Antibody variants against the DRBM domain of Arabidopsis thaliana Ribonuclease 3-like protein 2

The target was the DRBM domain of Ribonuclease 3-like protein 2: EPIVTLDDLQKQPQPVSMLFKLCHKHKKRIDIKNWKDGNVSIAVIYLDDELLASGRAENKDIARLIAAKEALRKLSE

The starting antibody Fv, numbered sequentially along each chain, was: VH: EVQLVQSGAEVKKPGSSVKVSCKASGYNFLPYFIHWVRQAPGQGLEWIGEIVVASEKTKYNQKFKDRATLTVDKSTSTAYMELSSLRSEDTAVYYCARAFVANFADRMDVWGQGTLVTVSS VL: DIQMTQSPSSVSASVGDRVTITCKASQSVSDPLAWYQQKPGKSPKLLIYKVGNLESGVPSRFSDSGSGTDFTLTISSLQPEDFATYFCQQDRRYPFTFGGGTKVEIK

Backbone model:
Amino acid sequence: EPIVTLDDLQKQPQPVSMLFKLCHKHKKRIDIKNWKDGNVSIAVIYLDDELLASGRAENKDIARLIAAKEALRKLSE
Amino acid sequence: EVQLVQSGAEVKKPGSSVKVSCKASGYNFLPYFIHWVRQAPGQGLEWIGEIVVASEKTKYNQKFKDRATLTVDKSTSTAYMELSSLRSEDTAVYYCARAFVANFADRMDVWGQGTLVTVSS
Amino acid sequence: DIQMTQSPSSVSASVGDRVTITCKASQSVSDPLAWYQQKPGKSPKLLIYKVGNLESGVPSRFSDSGSGTDFTLTISSLQPEDFATYFCQQDRRYPFTFGGGTKVEIK
Repeated sequence: EPIVTLDDLQKQPQPVSMLFKLCHKHKKRIDIKNWKDGNVSIAVIYLDDELLASGRAENKDIARLIAAKEALRKLSE
Repeated sequence: EVQLVQSGAEVKKPGSSVKVSCKASGYNFLPYFIHWVRQAPGQGLEWIGEIVVASEKTKYNQKFKDRATLTVDKSTSTAYMELSSLRSEDTAVYYCARAFVANFADRMDVWGQGTLVTVSS
Repeated sequence: DIQMTQSPSSVSASVGDRVTITCKASQSVSDPLAWYQQKPGKSPKLLIYKVGNLESGVPSRFSDSGSGTDFTLTISSLQPEDFATYFCQQDRRYPFTFGGGTKVEIK
């Protein structure tokens, strides 16, 4: 059964917060690590220590947003 | 400049081991995979495995699981592949490649120059 | 393991020709399929990833299509620098697997 439903995707005004809520609801540990690579901010999301999704942007918050949106999409499959 | 520079060619006897290094430079090593892929002379590409640099978590092609060991040294930004119990059919060029974790697919966007490992008696 | 069957194994073509290379997966891989170019003595170079996404610096004459099990790479107008061997690769399921390659040669 998917952690993220189509309905969940349609309700993502705050993707990072939603990702954490849904994963915790399903007893999955979610973690976001942040790095810099030159002027680029990188966010990488792990689900139960498995690499799930990532994002890159000059702005850290945008990188996290991109990663979270992609994580939600992946979990809906 | 982002690059992966591998150790030099090796000639090995059957039954021995080889350890190939792959030094990364020009980028932040931690948020990437390093994959290892080999290519026997005149043949296609065969995936050996991957390592997530930051967590050091590995996955292996089952064909190699009991003979291949992937490691990293984060302090030197260097990845290693060790292959044991070598046989003549292990003769190949061994590549390391980084993959930035893009959602829905990893892609190997930067490759090392390759390391020829020749196994012969 | 997902087998990737690539055809043809080689093709002779002239500059300006349209070249199509086919890759068939033994089970569905959806769209996380990549294409690589390899010249003799060199490492592979990524051309296209996630079906339809050209890597930076790759000319627009390269395109791909397909989903599920059947995928194609098309070079719309072959240039001298395109003579190489091309490989498809699936990265949906472990172990990641490559097609056997298609060598594109000048005729």

All the structures and binding effects described here were predicted by computation, and none was measured in a laboratory.

1. The first candidate carried heavy-chain N103->D, adding a negative charge to CDR-H3. The starting antibody could not be placed reliably on the target, so the asparagine's partners were unknown. Predicted affinity fell. The variant's placement was also uncertain, leaving no contacts to explain why.

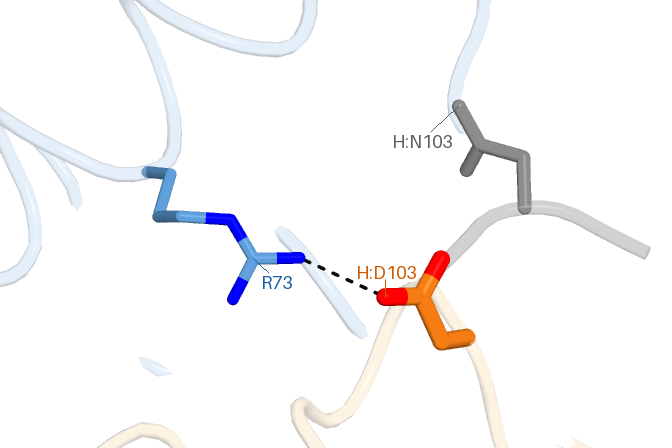
Heavy-chain N103->D is shown with the old binder overlaid on the new pose, the old side chain gray, the new one orange and target R73 blue. Each close-up shows one of several predicted models, with close polar atoms joined by dashes; only those that persist from model to model count as bonds in the text.

2. Next came heavy-chain P31->E in CDR-H1, where the proline likewise had no known partners. The calculation disfavored it, again without a trustworthy structure, and the start remained the incumbent.

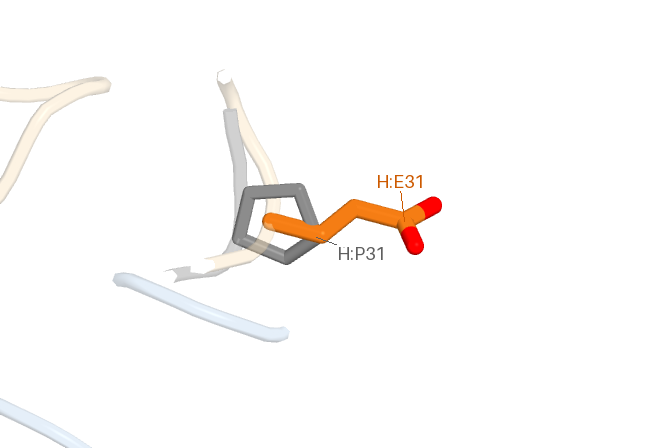
Heavy-chain P31->E is shown with the old binder overlaid on the new pose and no target residue near enough to draw.

3. Heavy-chain S55->K replaced a CDR-H2 serine whose contacts were also unknown. Computed binding went up sharply, and this became the incumbent. In a now well-defined complex, the lysine formed a salt bridge with target D31 and lay against Y46 and D49. Its reach and charge probably suited this acidic spot, despite target K33 nearby.

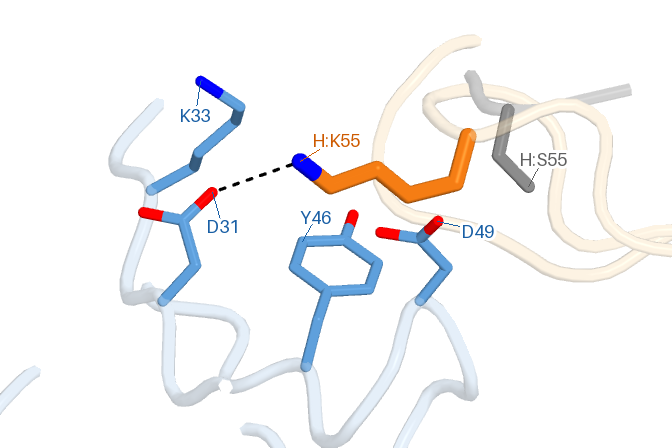
Heavy-chain S55->K is shown with target D31, K33, Y46 and D49.

4. This candidate combined heavy-chain Y32->W + N103->P + F104->W. Y32 had hydrogen-bonded to target R56, the backbones of N103 and F104 had bonded to target E70, and F104 had rested against E70, R73 and K74 in the target's helix. The modelled interaction got much weaker. No dependable placement remained. Proline's missing backbone NH or either bulky tryptophan might have been responsible.

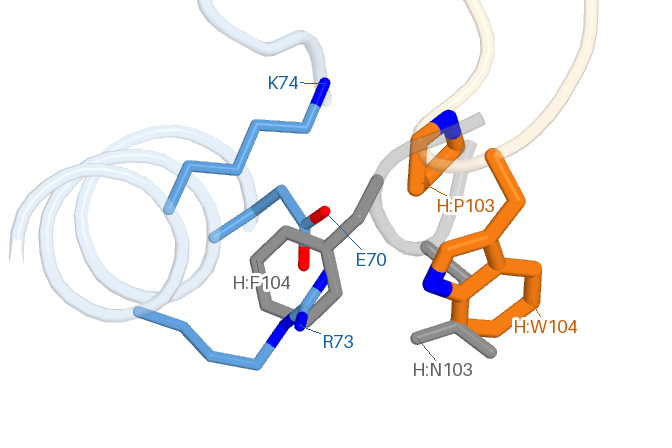
Heavy-chain N103->P + F104->W is shown with target E70, R73 and K74.

5. In heavy-chain F33->L + A102->M + D106->Y, only F33 had a consistent partner beforehand, target L51. Predicted affinity rose, and all three substitutions were carried forward. L33 still met L51, M102 reached target R56, and Y106 made no lasting contact. Among other gains and losses, heavy-chain Y32 acquired a hydrogen bond to target D37, and heavy-chain K55 a salt bridge to target D49. No single substitution could be credited.

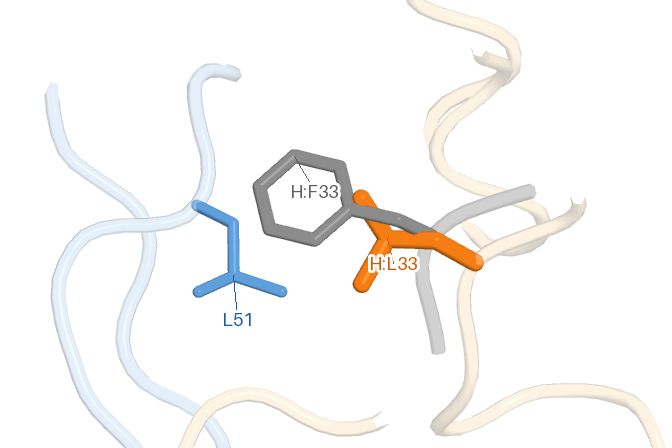
Heavy-chain F33->L is shown with target L51.

6. Heavy-chain V101->Y changed a CDR-H3 valine that touched target L51 and hydrogen-bonded through its backbone to target S54. The calculation favored it, making it the incumbent. Tyrosine kept both contacts, extended to target L52 and hydrogen-bonded to target K74. The ring plausibly helped by covering more of the hydrophobic strand.

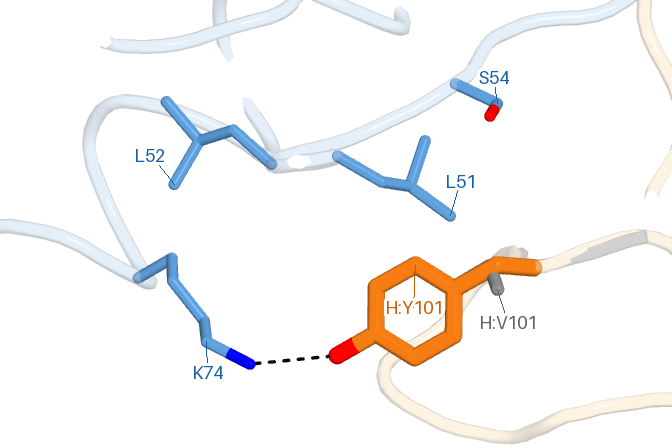
Heavy-chain V101->Y is shown with target L51, L52, S54 and K74.

7. Heavy-chain Y101->F removed the hydroxyl that bonded to target K74. Computed binding was essentially unchanged, and tyrosine stayed. Phenylalanine preserved the contacts with target L51, L52 and S54 and added A53, suggesting that the ring mattered more than the hydroxyl.

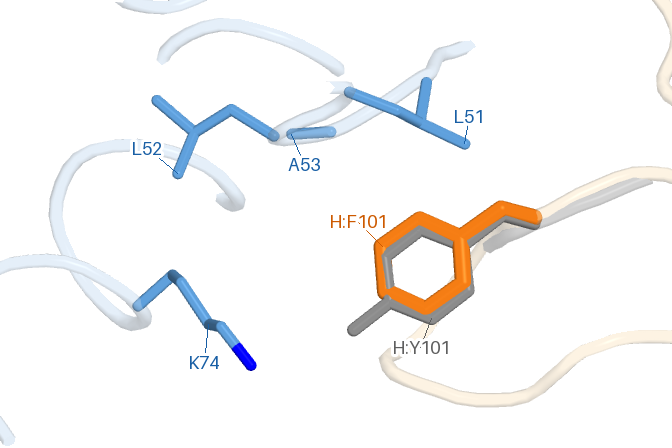
Heavy-chain Y101->F is shown with target L51, L52, A53 and K74.

8. Then came heavy-chain Y27->N + P31->V + N103->H. Y27 had grazed target D37, P31 had sat against target W35 and I42, and N103 had brushed target E70. The modelled interaction got weaker. Valine kept the proline's partners and histidine hydrogen-bonded to E70, but N27 had no regular partner, and heavy-chain N28 lost its hold on W35 and D37. A disturbed CDR-H1 may have outweighed the new bonds.

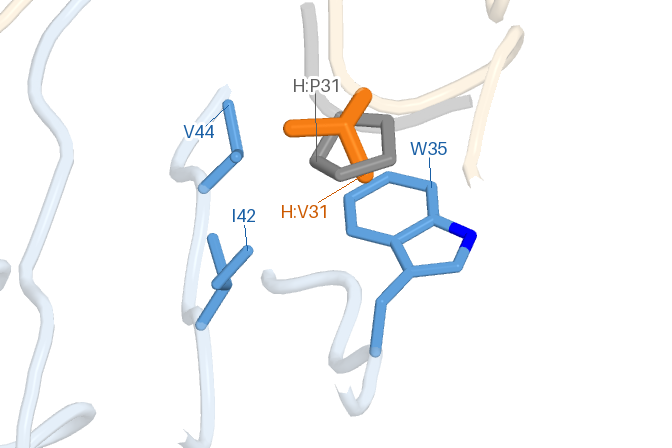
Heavy-chain P31->V is shown with target W35, I42 and V44.

9. Heavy-chain P31->I changed only that proline, beside target W35 and I42. Predicted affinity fell. Isoleucine touched both, yet heavy-chain N28 lost its contact with W35 and its hydrogen bonds to target K36 and D37. Proline's rigid ring probably shaped the loop in a way that hydrophobicity alone could not.

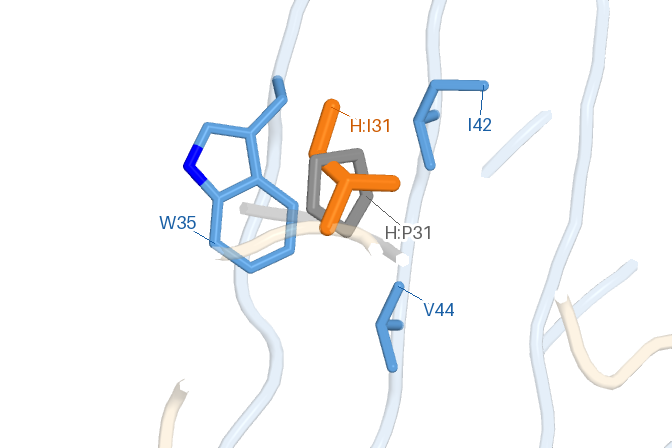
Heavy-chain P31->I is shown with target W35, I42 and V44.

10. Heavy-chain K57->R exchanged a CDR-H2 lysine that formed a salt bridge with target E50. The calculation showed no clear preference, so the incumbent stood. Arginine lay against target D49 instead. The bridge seemed dispensable, perhaps because heavy-chain K59 also paired with E50.

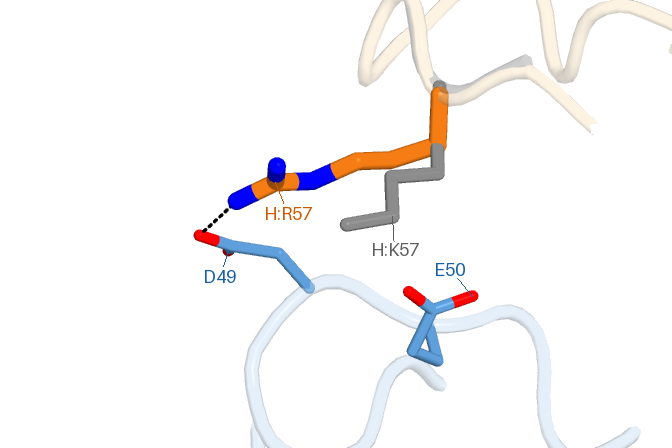
Heavy-chain K57->R is shown with target D49 and E50.

11. Heavy-chain N28->E + K55->Y + Y101->E spanned all three heavy-chain CDRs. N28 had engaged target W35, K36 and D37; K55 had paired with target D31 and D49; and Y101 had covered target L51 and L52. Computed binding went down. E28 retained only D37, Y55 traded the salt bridges for a hydrogen bond to D31 and added packing, and E101 paired with target K74 but left L52. Any of these losses could have contributed.

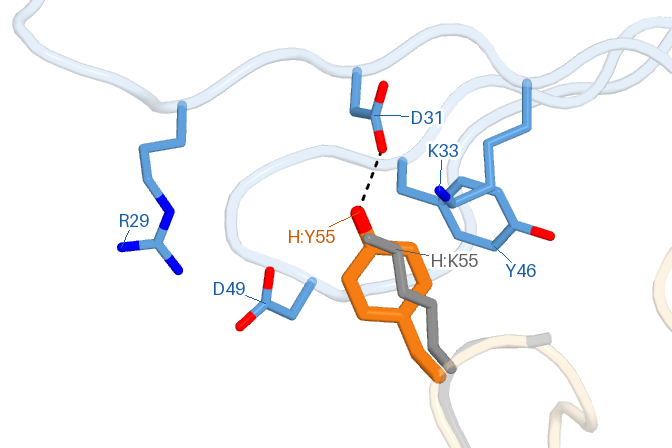
Heavy-chain K55->Y is shown with target R29, D31, K33, Y46 and D49.

12. Heavy-chain Y32->L replaced the CDR-H1 tyrosine that hydrogen-bonded to target D37 and R56 and leaned on I42. Predicted affinity fell steeply. Leucine only skimmed R56, and heavy-chain F100 lost contact with target I42 and S54. The tyrosine apparently both supplied polar bonds and supported the neighboring CDR-H3.

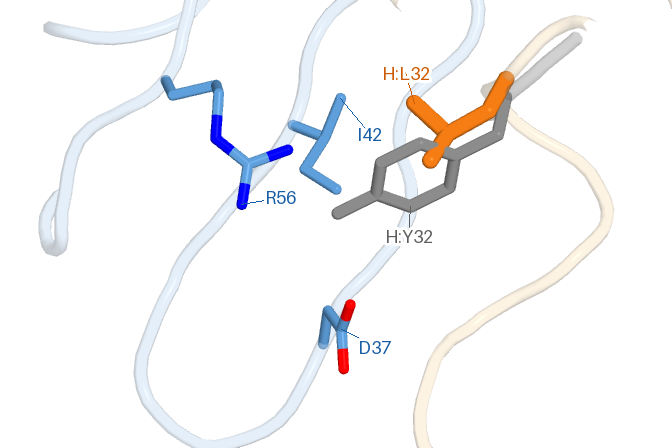
Heavy-chain Y32->L is shown with target D37, I42 and R56.

13. Heavy-chain K59->N altered the other lysine paired with target E50. The modelled interaction held about level, and the substitution was not kept. Asparagine found no stable partner, but heavy-chain K57 remained, so one lysine may have been enough.

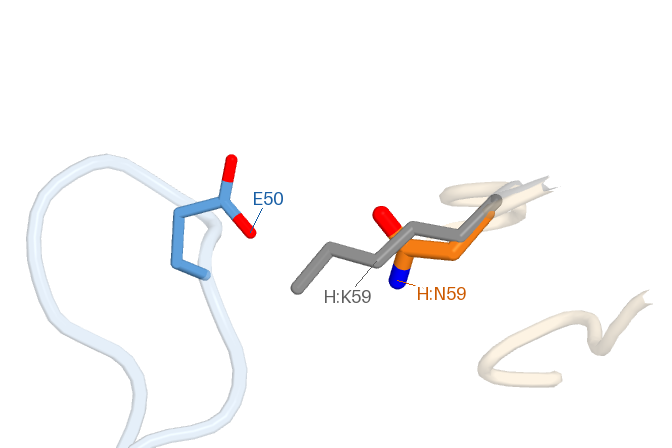
Heavy-chain K59->N is shown with target E50.

14. Heavy-chain L30->W enlarged a CDR-H1 residue resting on target W35. Predicted affinity hardly moved, and leucine stayed. Tryptophan met the same partner, and its extra surface seemingly found nothing more to engage.

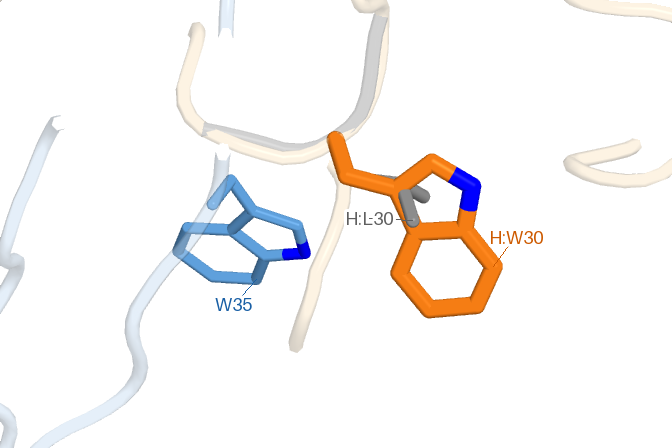
Heavy-chain L30->W is shown with target W35.

15. Heavy-chain P31->W put the same large side chain one position along, where proline met target W35 and I42. The calculation strongly disfavored it. The complex could no longer be modelled with confidence, so the cause was uncertain, though crowding may have compounded the loss of proline's rigidity.

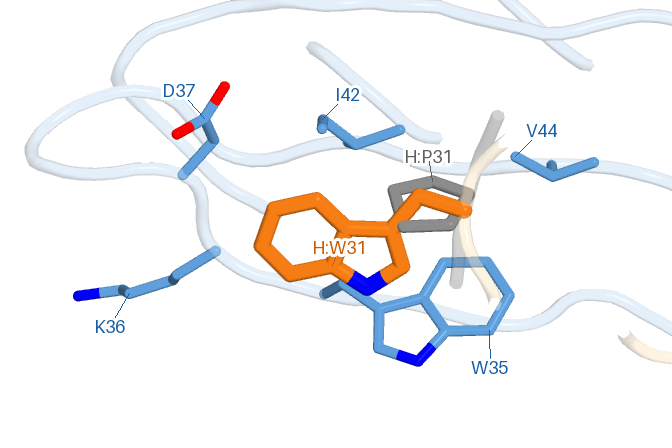
Heavy-chain P31->W is shown with target W35, K36, D37, I42 and V44.

16. Another candidate joined heavy-chain P31->I + Y101->L + M102->E. P31 had contacted target W35 and I42; Y101, target L51, L52, S54 and K74; and M102, target G55 and R56. The modelled interaction got weaker. E102 formed a salt bridge with R56, but L101 lost L52 and K74, and heavy-chain N28 loosened again. P31->I had been disfavored alone, so the effects of the other two remained unclear.

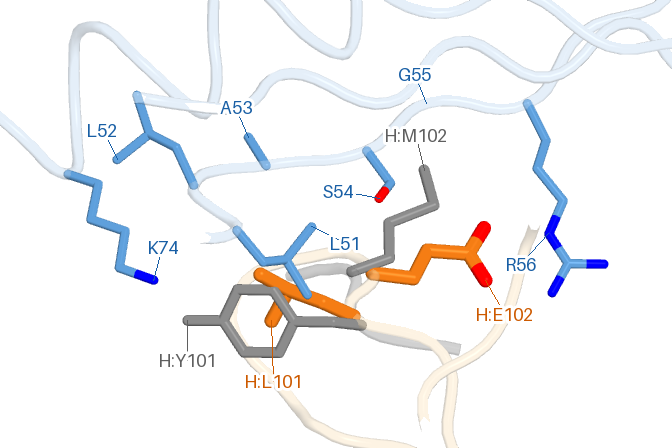
Heavy-chain Y101->L + M102->E is shown with target L51 through R56 and K74.

17. Heavy-chain Y32->D put an acid where tyrosine had engaged target D37, I42 and R56. Computed binding went down. Aspartate made a salt bridge with R56 but lost the other partners, and heavy-chain F100 again left target I42 and S54. Charge pairing apparently could not replace the ring and its hydroxyl.

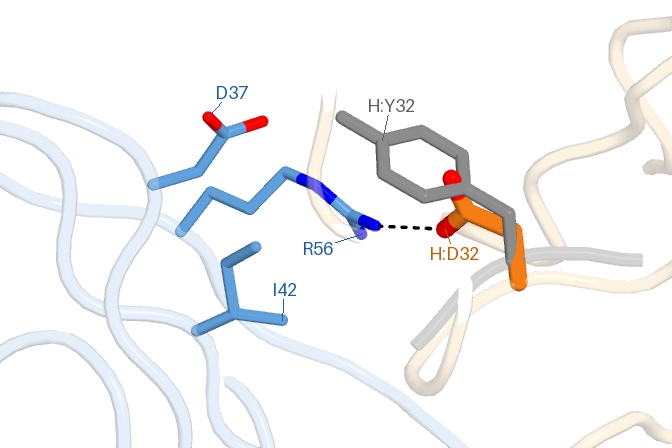
Heavy-chain Y32->D is shown with target D37, I42 and R56.

The best design overall was candidate 6, carrying heavy-chain F33->L + S55->K + V101->Y + A102->M + D106->Y. Its predicted affinity was far above that of the start, and its interface was modelled with confidence.

Its sequence was: VH: EVQLVQSGAEVKKPGSSVKVSCKASGYNFLPYLIHWVRQAPGQGLEWIGEIVVAKEKTKYNQKFKDRATLTVDKSTSTAYMELSSLRSEDTAVYYCARAFYMNFAYRMDVWGQGTLVTVSS VL: DIQMTQSPSSVSASVGDRVTITCKASQSVSDPLAWYQQKPGKSPKLLIYKVGNLESGVPSRFSDSGSGTDFTLTISSLQPEDFATYFCQQDRRYPFTFGGGTKVEIK

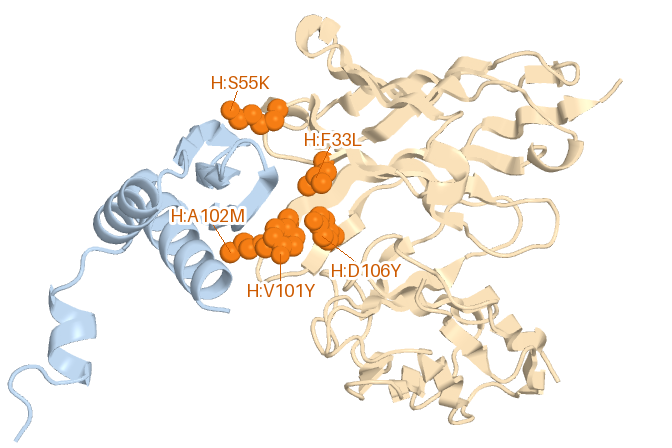
The whole final complex is shown with the target pale blue, the binder pale orange and the side chains that differ from the start as orange spheres.

So what did this target want? The predictions favored heavy-chain loops laid across its strands, with heavy-chain F104 reaching the helix and no light-chain contacts apparent. They favored lysine at heavy-chain 55, facing target D31 and D49, and an aromatic ring at heavy-chain 101, over target L51 and L52. In CDR-H1 they favored proline at 31, against target W35 and I42, and tyrosine at 32, linking target D37 and R56. Heavy-chain L33, M102 and Y106 were supported only as a group.

The calculation tolerated single substitutions at heavy-chain 30, 57 and 59. What it argued against was replacing heavy-chain P31 or Y32, loosening heavy-chain N28 from the target's W35 to D37 stretch, and giving up aromatic packing in return for a salt bridge.